# Design review: a minibinder against 6-carboxy-5,6,7,8-tetrahydropterin synthase

This site on bacterial 6-carboxy-5,6,7,8-tetrahydropterin synthase poses a mixed chemical problem. Alanines, a leucine and a phenylalanine lie among histidines, amides and exposed backbone, so a binder must cover nonpolar surface while compensating polar groups for the water it displaces. All structures and binding effects described here are computed predictions, not measurements.

Target sequence: MGYQVEVTDSFAAAHQLRGYQGKCENLHGHNWKVSVTLFVKQVNKIGMAIDFAEVKRILSAILQEMDHTFLNQHPHFQKNNPTSENIARYIFDQFSSHLRDKKVKVAGVSVWESENCRAIYYSSQDVVRPF

Starting design, 94 residues: GRRRAERLFRRFVRKLRELDPGISERVARKIVRNLAMFEDVEAGRMFIKALFSAYREEHPNMDPDTLEELQARYMKFAAEYERELERERRRERR

Folding the sequences together gives this model.
Amino acid sequence: MGYQVEVTDSFAAAHQLRGYQGKCENLHGHNWKVSVTLFVKQVNKIGMAIDFAEVKRILSAILQEMDHTFLNQHPHFQKNNPTSENIARYIFDQFSSHLRDKKVKVAGVSVWESENCRAIYYSSQDVVRPF
Amino acid sequence: GRRRAERLFRRFVRKLRELDPGISERVARKIVRNLAMFEDVEAGRMFIKALFSAYREEHPNMDPDTLEELQARYMKFAAEYERELERERRRERR
């Protein structure tokens, strides 16, 4: 039993997927919508699973690193193609590293490349529900 | 050297904010910093084009002629900065 909380944010950036064609005209820009889902087993003394302001601050700091940049120049994405899948994994790992409360886990990160296209990186043990 | 590159960076951040008064210094610095990492004027141009593609996605109802004019100003800006960076790289190779 537990609670899930979700926060959303977005960032705009450019990326080029290496190995696809490798030419500059394949450089694309997106406004990525990001959703982070956290799993919390218990609420605190005042009935809060987590402080949304704290979660939003962590997410915002991670996204500001990428916002308005060419992701291929980012140290992580110099070695890993900046696909929506790899962006979701990066955010998952960065968010997980910022959490100090061992009772809170990152269940998943969704990254929308467009209105209709989403990539999700998630923990198989913490997958909440299909819908 | 390094002092010249830093002055060039600050100068171009100011130039970008003058041509687009709505942009924050934080965003302007990111754009200029990323332009500095390109060694190819065409790549810098494509970076600007990609950012405006993302902006159009977020603001589908904005006047396209206004966005096209702003994009053109950014592209001229990026080309100017890349040329200045190339001049600095040649001086540093001396």

The binder's second helix runs along the target from Q64 to Q73. Its third helix covers target A13, A14 and much of the stretch from C24 to N31, and both helices meet the target's H68–F70 loop. Each mutant is compared with the baseline, the best design so far.

## F38Y

With F38Y, the modelled interface deteriorates. In the baseline, F38 sits in a binder loop against target F70 and Q73. The mutant has no reliable placement, so it is only an inference that the added hydroxyl suits this spot poorly. F38 stays.

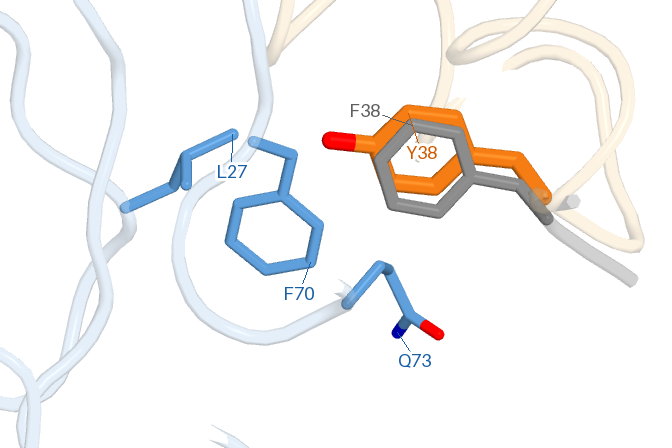
F38Y beside target L27, F70 and Q73, with the old side chain gray, the new one orange and target residues blue. In every panel, a dashed line is a polar contact in that particular model; the text follows the consensus of the predictions, so the two can differ.

## N34T + A50V

The N34T + A50V mutant is predicted to bind more weakly. Binder N34, on helix 2, lies against target T69 and hydrogen-bonds to the backbone of F70, while binder A50, on helix 3, meets target A14 and H28. Both substitutions put β-branched side chains into helices, a possible cost, but the pose is uncertain and neither can be singled out. Both are dropped.

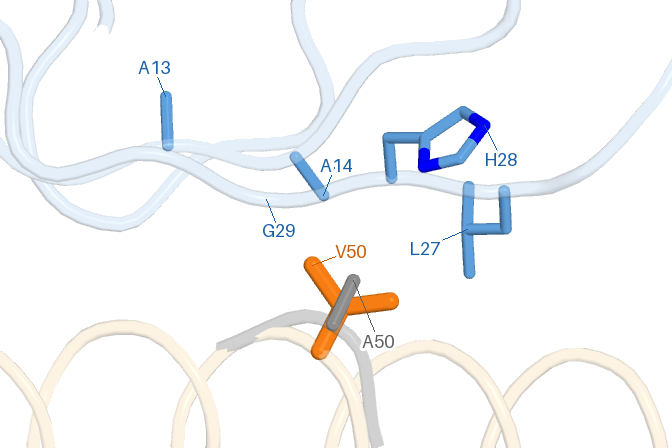
A50V beside target A13, A14, L27, H28 and G29.

## F47N

Predicted binding weakens with F47N. The original ring extends from binder helix 3 to target A14, T69 and F70. A small polar amide probably cannot replace that broad nonpolar surface, although no dependable pose emerges to show this. F47 is retained.

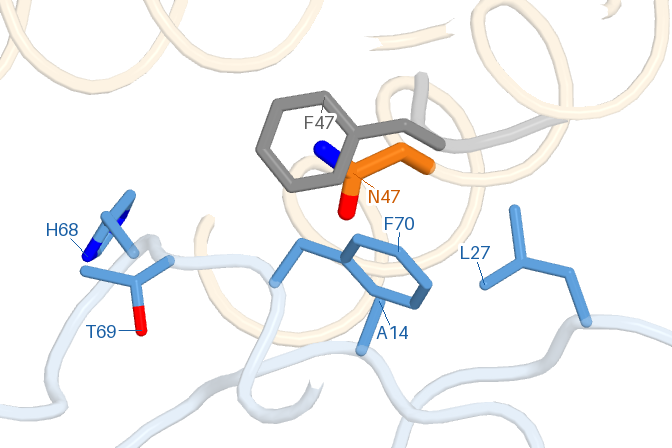
F47N among target A14, L27, H68, T69 and F70.

## M62R

M62R improves the modelled interface. Neither side chain at this binder loop position keeps contact with the target. Elsewhere, binder R26 gains packing against target Q64, and binder K30 trades a hydrogen bond to the backbone of target D67 for one to that of E65. These indirect changes do not clearly explain the gain. M62R enters the baseline.

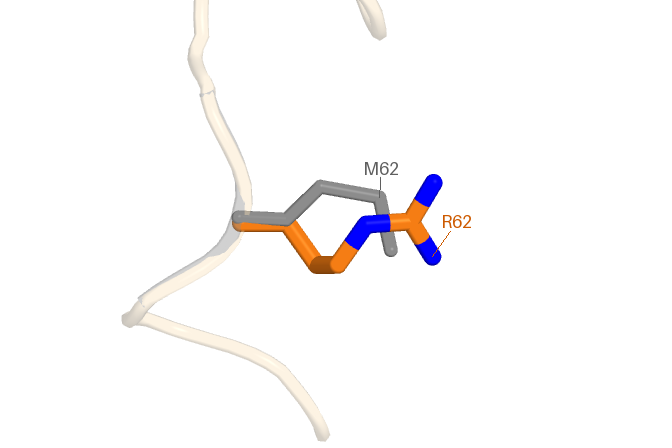
M62R, with no target residue near enough to draw.

## L51I

The modelled interface deteriorates with L51I. Leucine on binder helix 3 rests against target A13 and H68. Isoleucine branches closer to the backbone, which may disturb the helix or its fit, but the mutant cannot be placed with confidence. L51 stays.

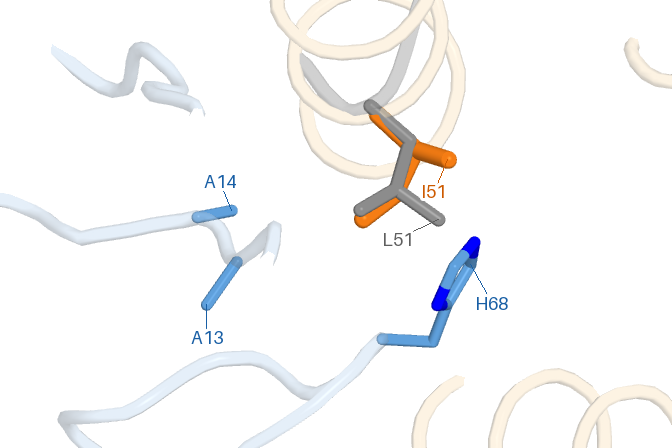
L51I beside target A13, A14 and H68.

## E58R

The E58R mutant is predicted to bind more tightly. Glutamate on binder helix 3 only rests against target N31, whereas arginine also hydrogen-bonds to it, plausibly helped by its reach and donor groups. Binder Y55 gains a hydrogen bond to target H68, and binder K30 recovers its bond to the target D67 backbone. Binder A54 reaches target A12, while binder L51 leaves target A13. E58R is carried forward.

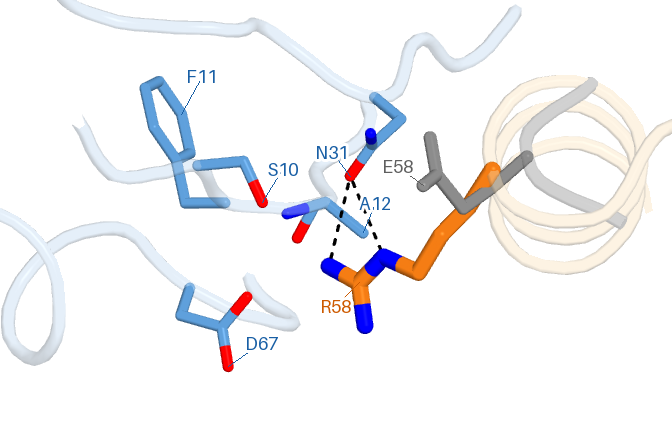
E58R near target S10, F11, A12, N31 and D67.

## N34T

On its own, N34T weakens predicted binding. Asparagine's packing on target T69 and hydrogen bond to the F70 backbone give way to glancing contact with target H68, T69, F70 and Q73. In this baseline, threonine seems too short to do the same work from helix 2. The substitution is not kept.

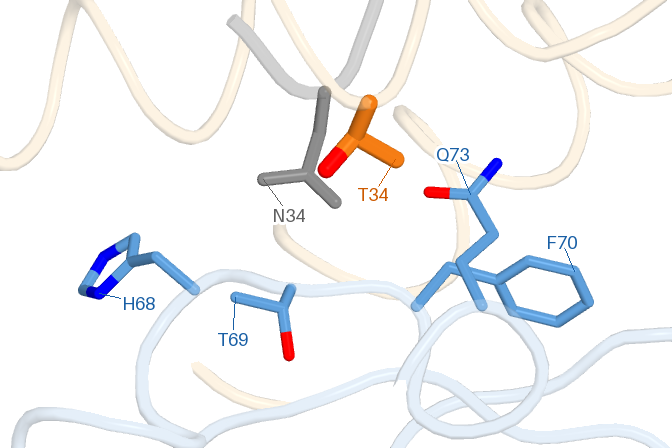
N34T beside target H68, T69, F70 and Q73.

## F38M

F38M makes the modelled interface deteriorate sharply. Methionine still touches target F70, but binder Y55 loses its hydrogen bond and packing with target H68. Binder L51 and A54 gain contact with target A13 and G29, respectively. Taken with F38Y, this suggests that the loop position prefers a rigid, wholly nonpolar ring. F38 remains.

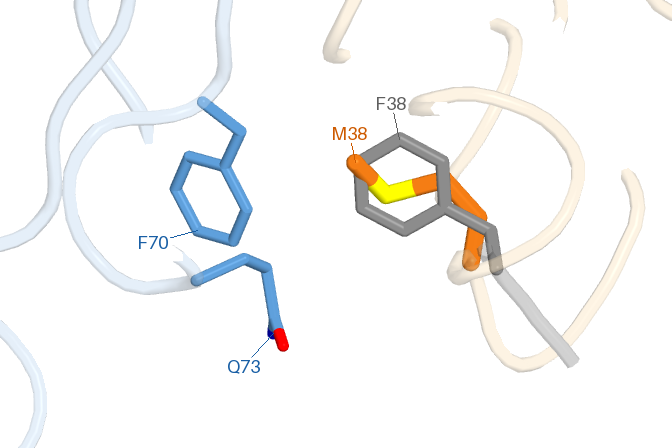
F38M beside target F70 and Q73.

## L51I with R58 present

Repeated on the baseline carrying R58, L51I is predicted to bind much more weakly. Isoleucine keeps target H68 and adds A13, but binder E57 loses its hydrogen bond and packing with target H30. The altered branching may change how helix 3 sits, at a cost farther along it. Leucine is retained.

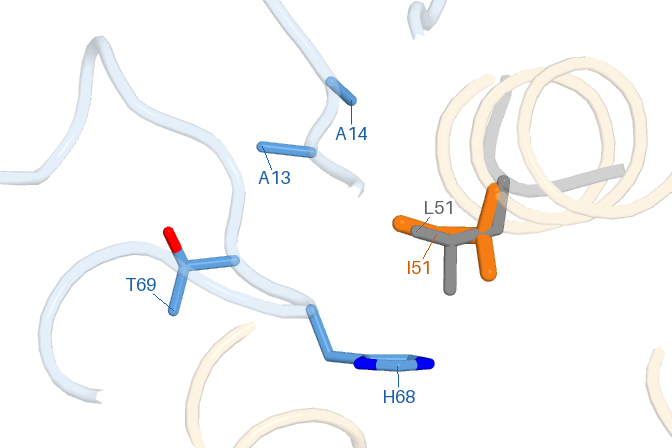
L51I among target A13, A14, H68 and T69.

## K30N

The modelled interface improves with K30N. On binder helix 2, asparagine preserves lysine's hydrogen bonds to the backbone of target Q64 and D67 and adds packing against T69. Binder N34 and F38 also gain contact with target Q73, suggesting that the shorter side chain lets this region settle closer. Binder A50, A54 and Y55 give up interactions with target A14, A12 and H68, respectively. K30N joins the baseline.

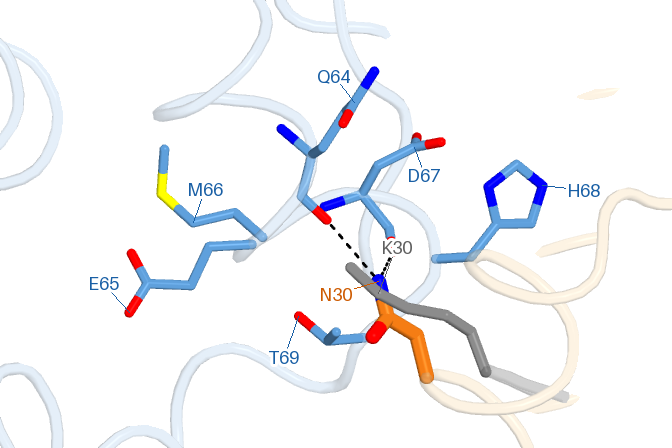
K30N alongside the target stretch from Q64 to T69.

## R33I

Predicted binding is far weaker with R33I. Arginine on binder helix 2 only grazes target E65 and T69, and isoleucine makes no lasting contact. Yet the pose shifts, and binder R26 loses its hydrogen bond to target Q64 while binder F47 leaves target H68. Arginine's own contacts do not explain so large an effect, though it may support the helix. R33 stays.

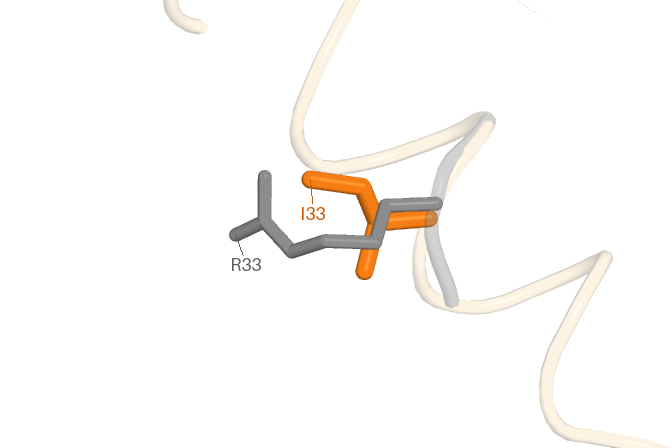
R33I with the old binder overlaid on the new pose and no target residue near enough to draw.

## L51W + R58L

Together, L51W + R58L make the modelled interface deteriorate severely. In the baseline, binder L51 meets target A13 and H68, and binder R58 lies against target N31. Tryptophan may crowd its site, and leucine cannot offer side-chain hydrogen bonds. No trustworthy pose emerges, and the two effects cannot be separated. Neither is kept.

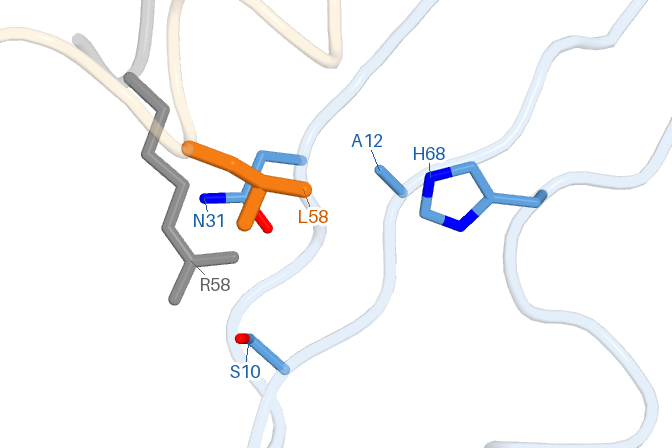
R58L near target S10, A12, N31 and H68.

## R26F

R26F leaves predicted binding essentially unchanged. The ring on binder helix 2 keeps arginine's packing against target Q64 but loses the hydrogen bond. That bond may be worth little, or the ring's packing may offset it. The baseline keeps R26.

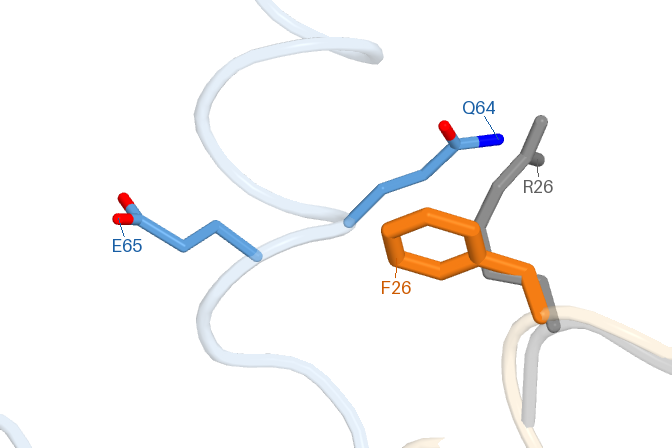
R26F beside target Q64 and E65.

## N34T + A54L

The N34T + A54L mutant is predicted to bind more tightly. On binder helix 3, A54 packs only against target H30, whereas leucine spans A12, G29, H30 and N31 and keeps the bond from its own backbone to N31. Binder T34 loses the hydrogen bond to the target F70 backbone but rests on T69 and F70, with its own backbone still bonded to target Q73.

Binder F38 and M46 gain contact with target L27, and binder E57 bonds to target N31, while binder F38 and L51 leave target Q73 and A13, respectively. Leucine filling spare room is a plausible explanation, given the earlier N34T result, but A54L is never tested alone. Both substitutions are carried forward.

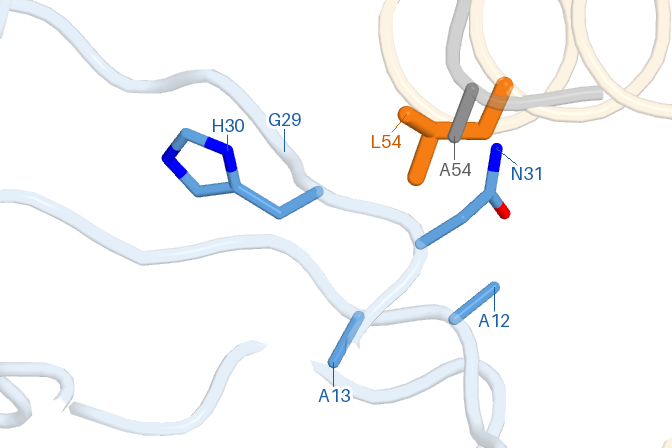
A54L among target A12, A13, G29, H30 and N31.

## I31V + A50E

With I31V + A50E, the modelled interface is about as good as before. Valine on binder helix 2 preserves contact with target H68. Glutamate on helix 3 extends alanine's contact with target H28 to L27 and G29 and hydrogen-bonds to the G29 backbone, while binder L54 loses target A12. The cost of stripping water from a carboxylate may cancel the gains. Neither substitution is adopted.

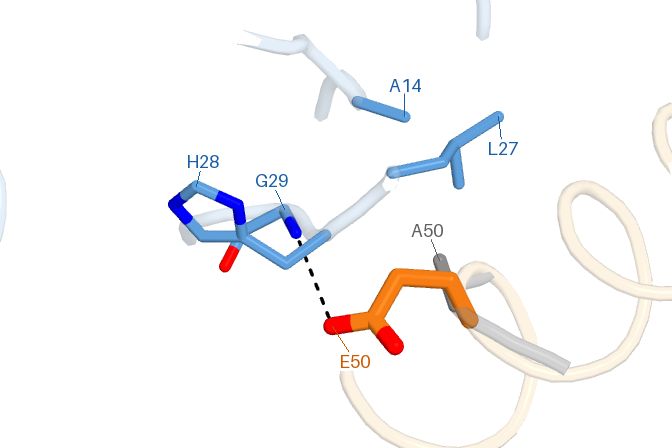
A50E beside target A14, L27, H28 and G29.

## M46A

Predicted binding holds steady with M46A. Alanine on binder helix 3 still reaches target L27, suggesting that methionine's extra length contributes little. M46 remains in the baseline.

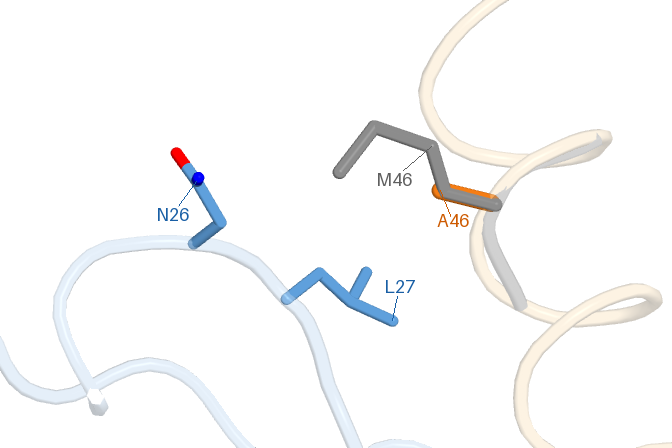
M46A beside target N26 and L27.

## T34K

The T34K mutant is predicted to bind far more weakly. Threonine's contacts with target T69, F70 and Q73 disappear, and in a different pose lysine lies against target L27 and bonds to its backbone. A long, charged side chain probably does not fit the original seat. T34 stays.

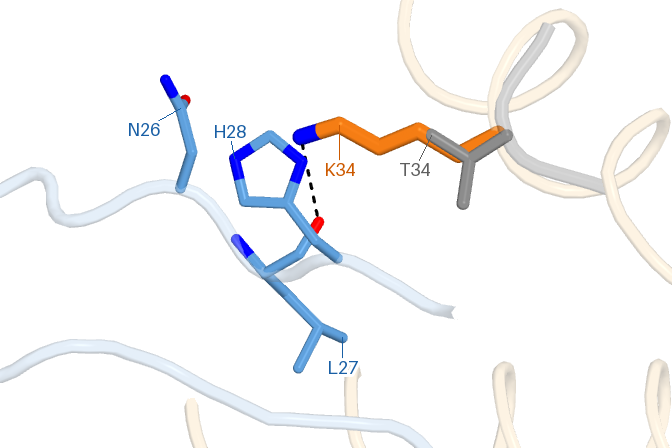
T34K near target N26, L27 and H28, with the old binder overlaid on the new pose.

## N30Y + E57W

The modelled interface deteriorates greatly with N30Y + E57W. The binder adopts another pose, where its Y30 bonds to the backbone of target L27 instead of Q64 and D67. Binder W57 loses glutamate's bond to target N31 and finds no stable partner. Either bulky ring could be responsible, and both are discarded.

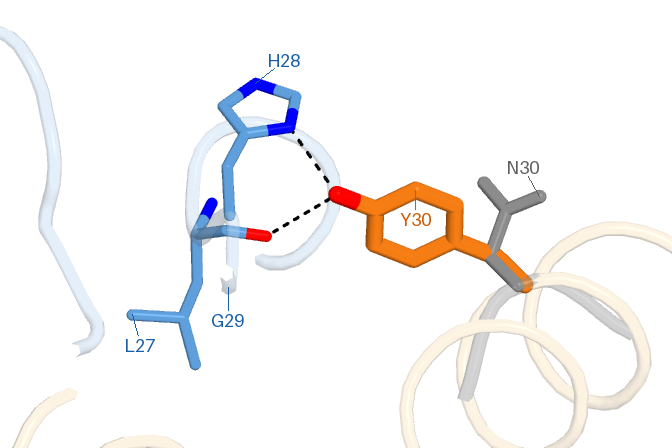
N30Y near target L27, H28 and G29, with the old binder overlaid on the new pose.

## The resulting design

The best design carries K30N + N34T + A54L + E58R + M62R. Its interface is modelled with confidence, and it is predicted to bind much more tightly than the starting design.

Final sequence: GRRRAERLFRRFVRKLRELDPGISERVARNIVRTLAMFEDVEAGRMFIKALFSLYRERHPNRDPDTLEELQARYMKFAAEYERELERERRRERR

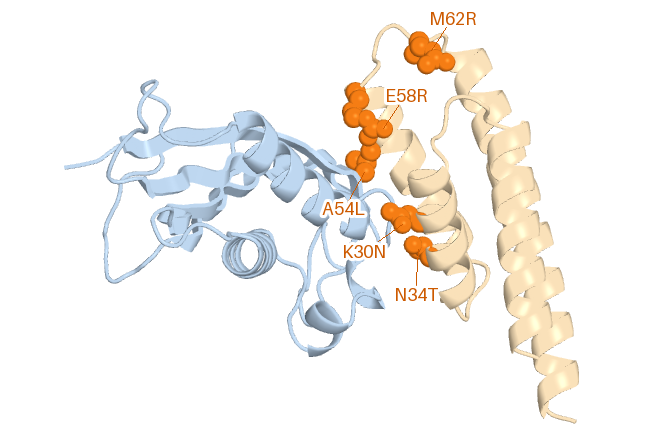
The final complex, with the target pale blue, the binder pale orange and side chains that differ from the start as orange spheres.

## What this target wants from a binder

The predictions favor a nonpolar center with closely matched shapes. Binder F38 covers target L27 and F70, binder F47 bridges target A14 and the H68–F70 loop, and binder V27, I31 and L51 meet target H68. Leucine at binder position 54, favored together with T34, extends this cover across target A12 and G29–N31.

Around that center, they favor polar side chains of suitable reach: a compact asparagine at binder position 30 for the backbone of target Q64 and D67, and arginine at 58 for target N31. Arginine is also preferred at binder positions 33 and 62, despite little or no direct contact. Binder positions 26 and 46 tolerate the substitutions tried, as do 31 and 50 when changed together.

The predictions argue against tyrosine or methionine at binder position 38, asparagine at 47, isoleucine at 33 or 51, and lysine at 34. They also disfavor L51W + R58L and N30Y + E57W, pairs that add aromatic bulk and remove a polar partner of target N31.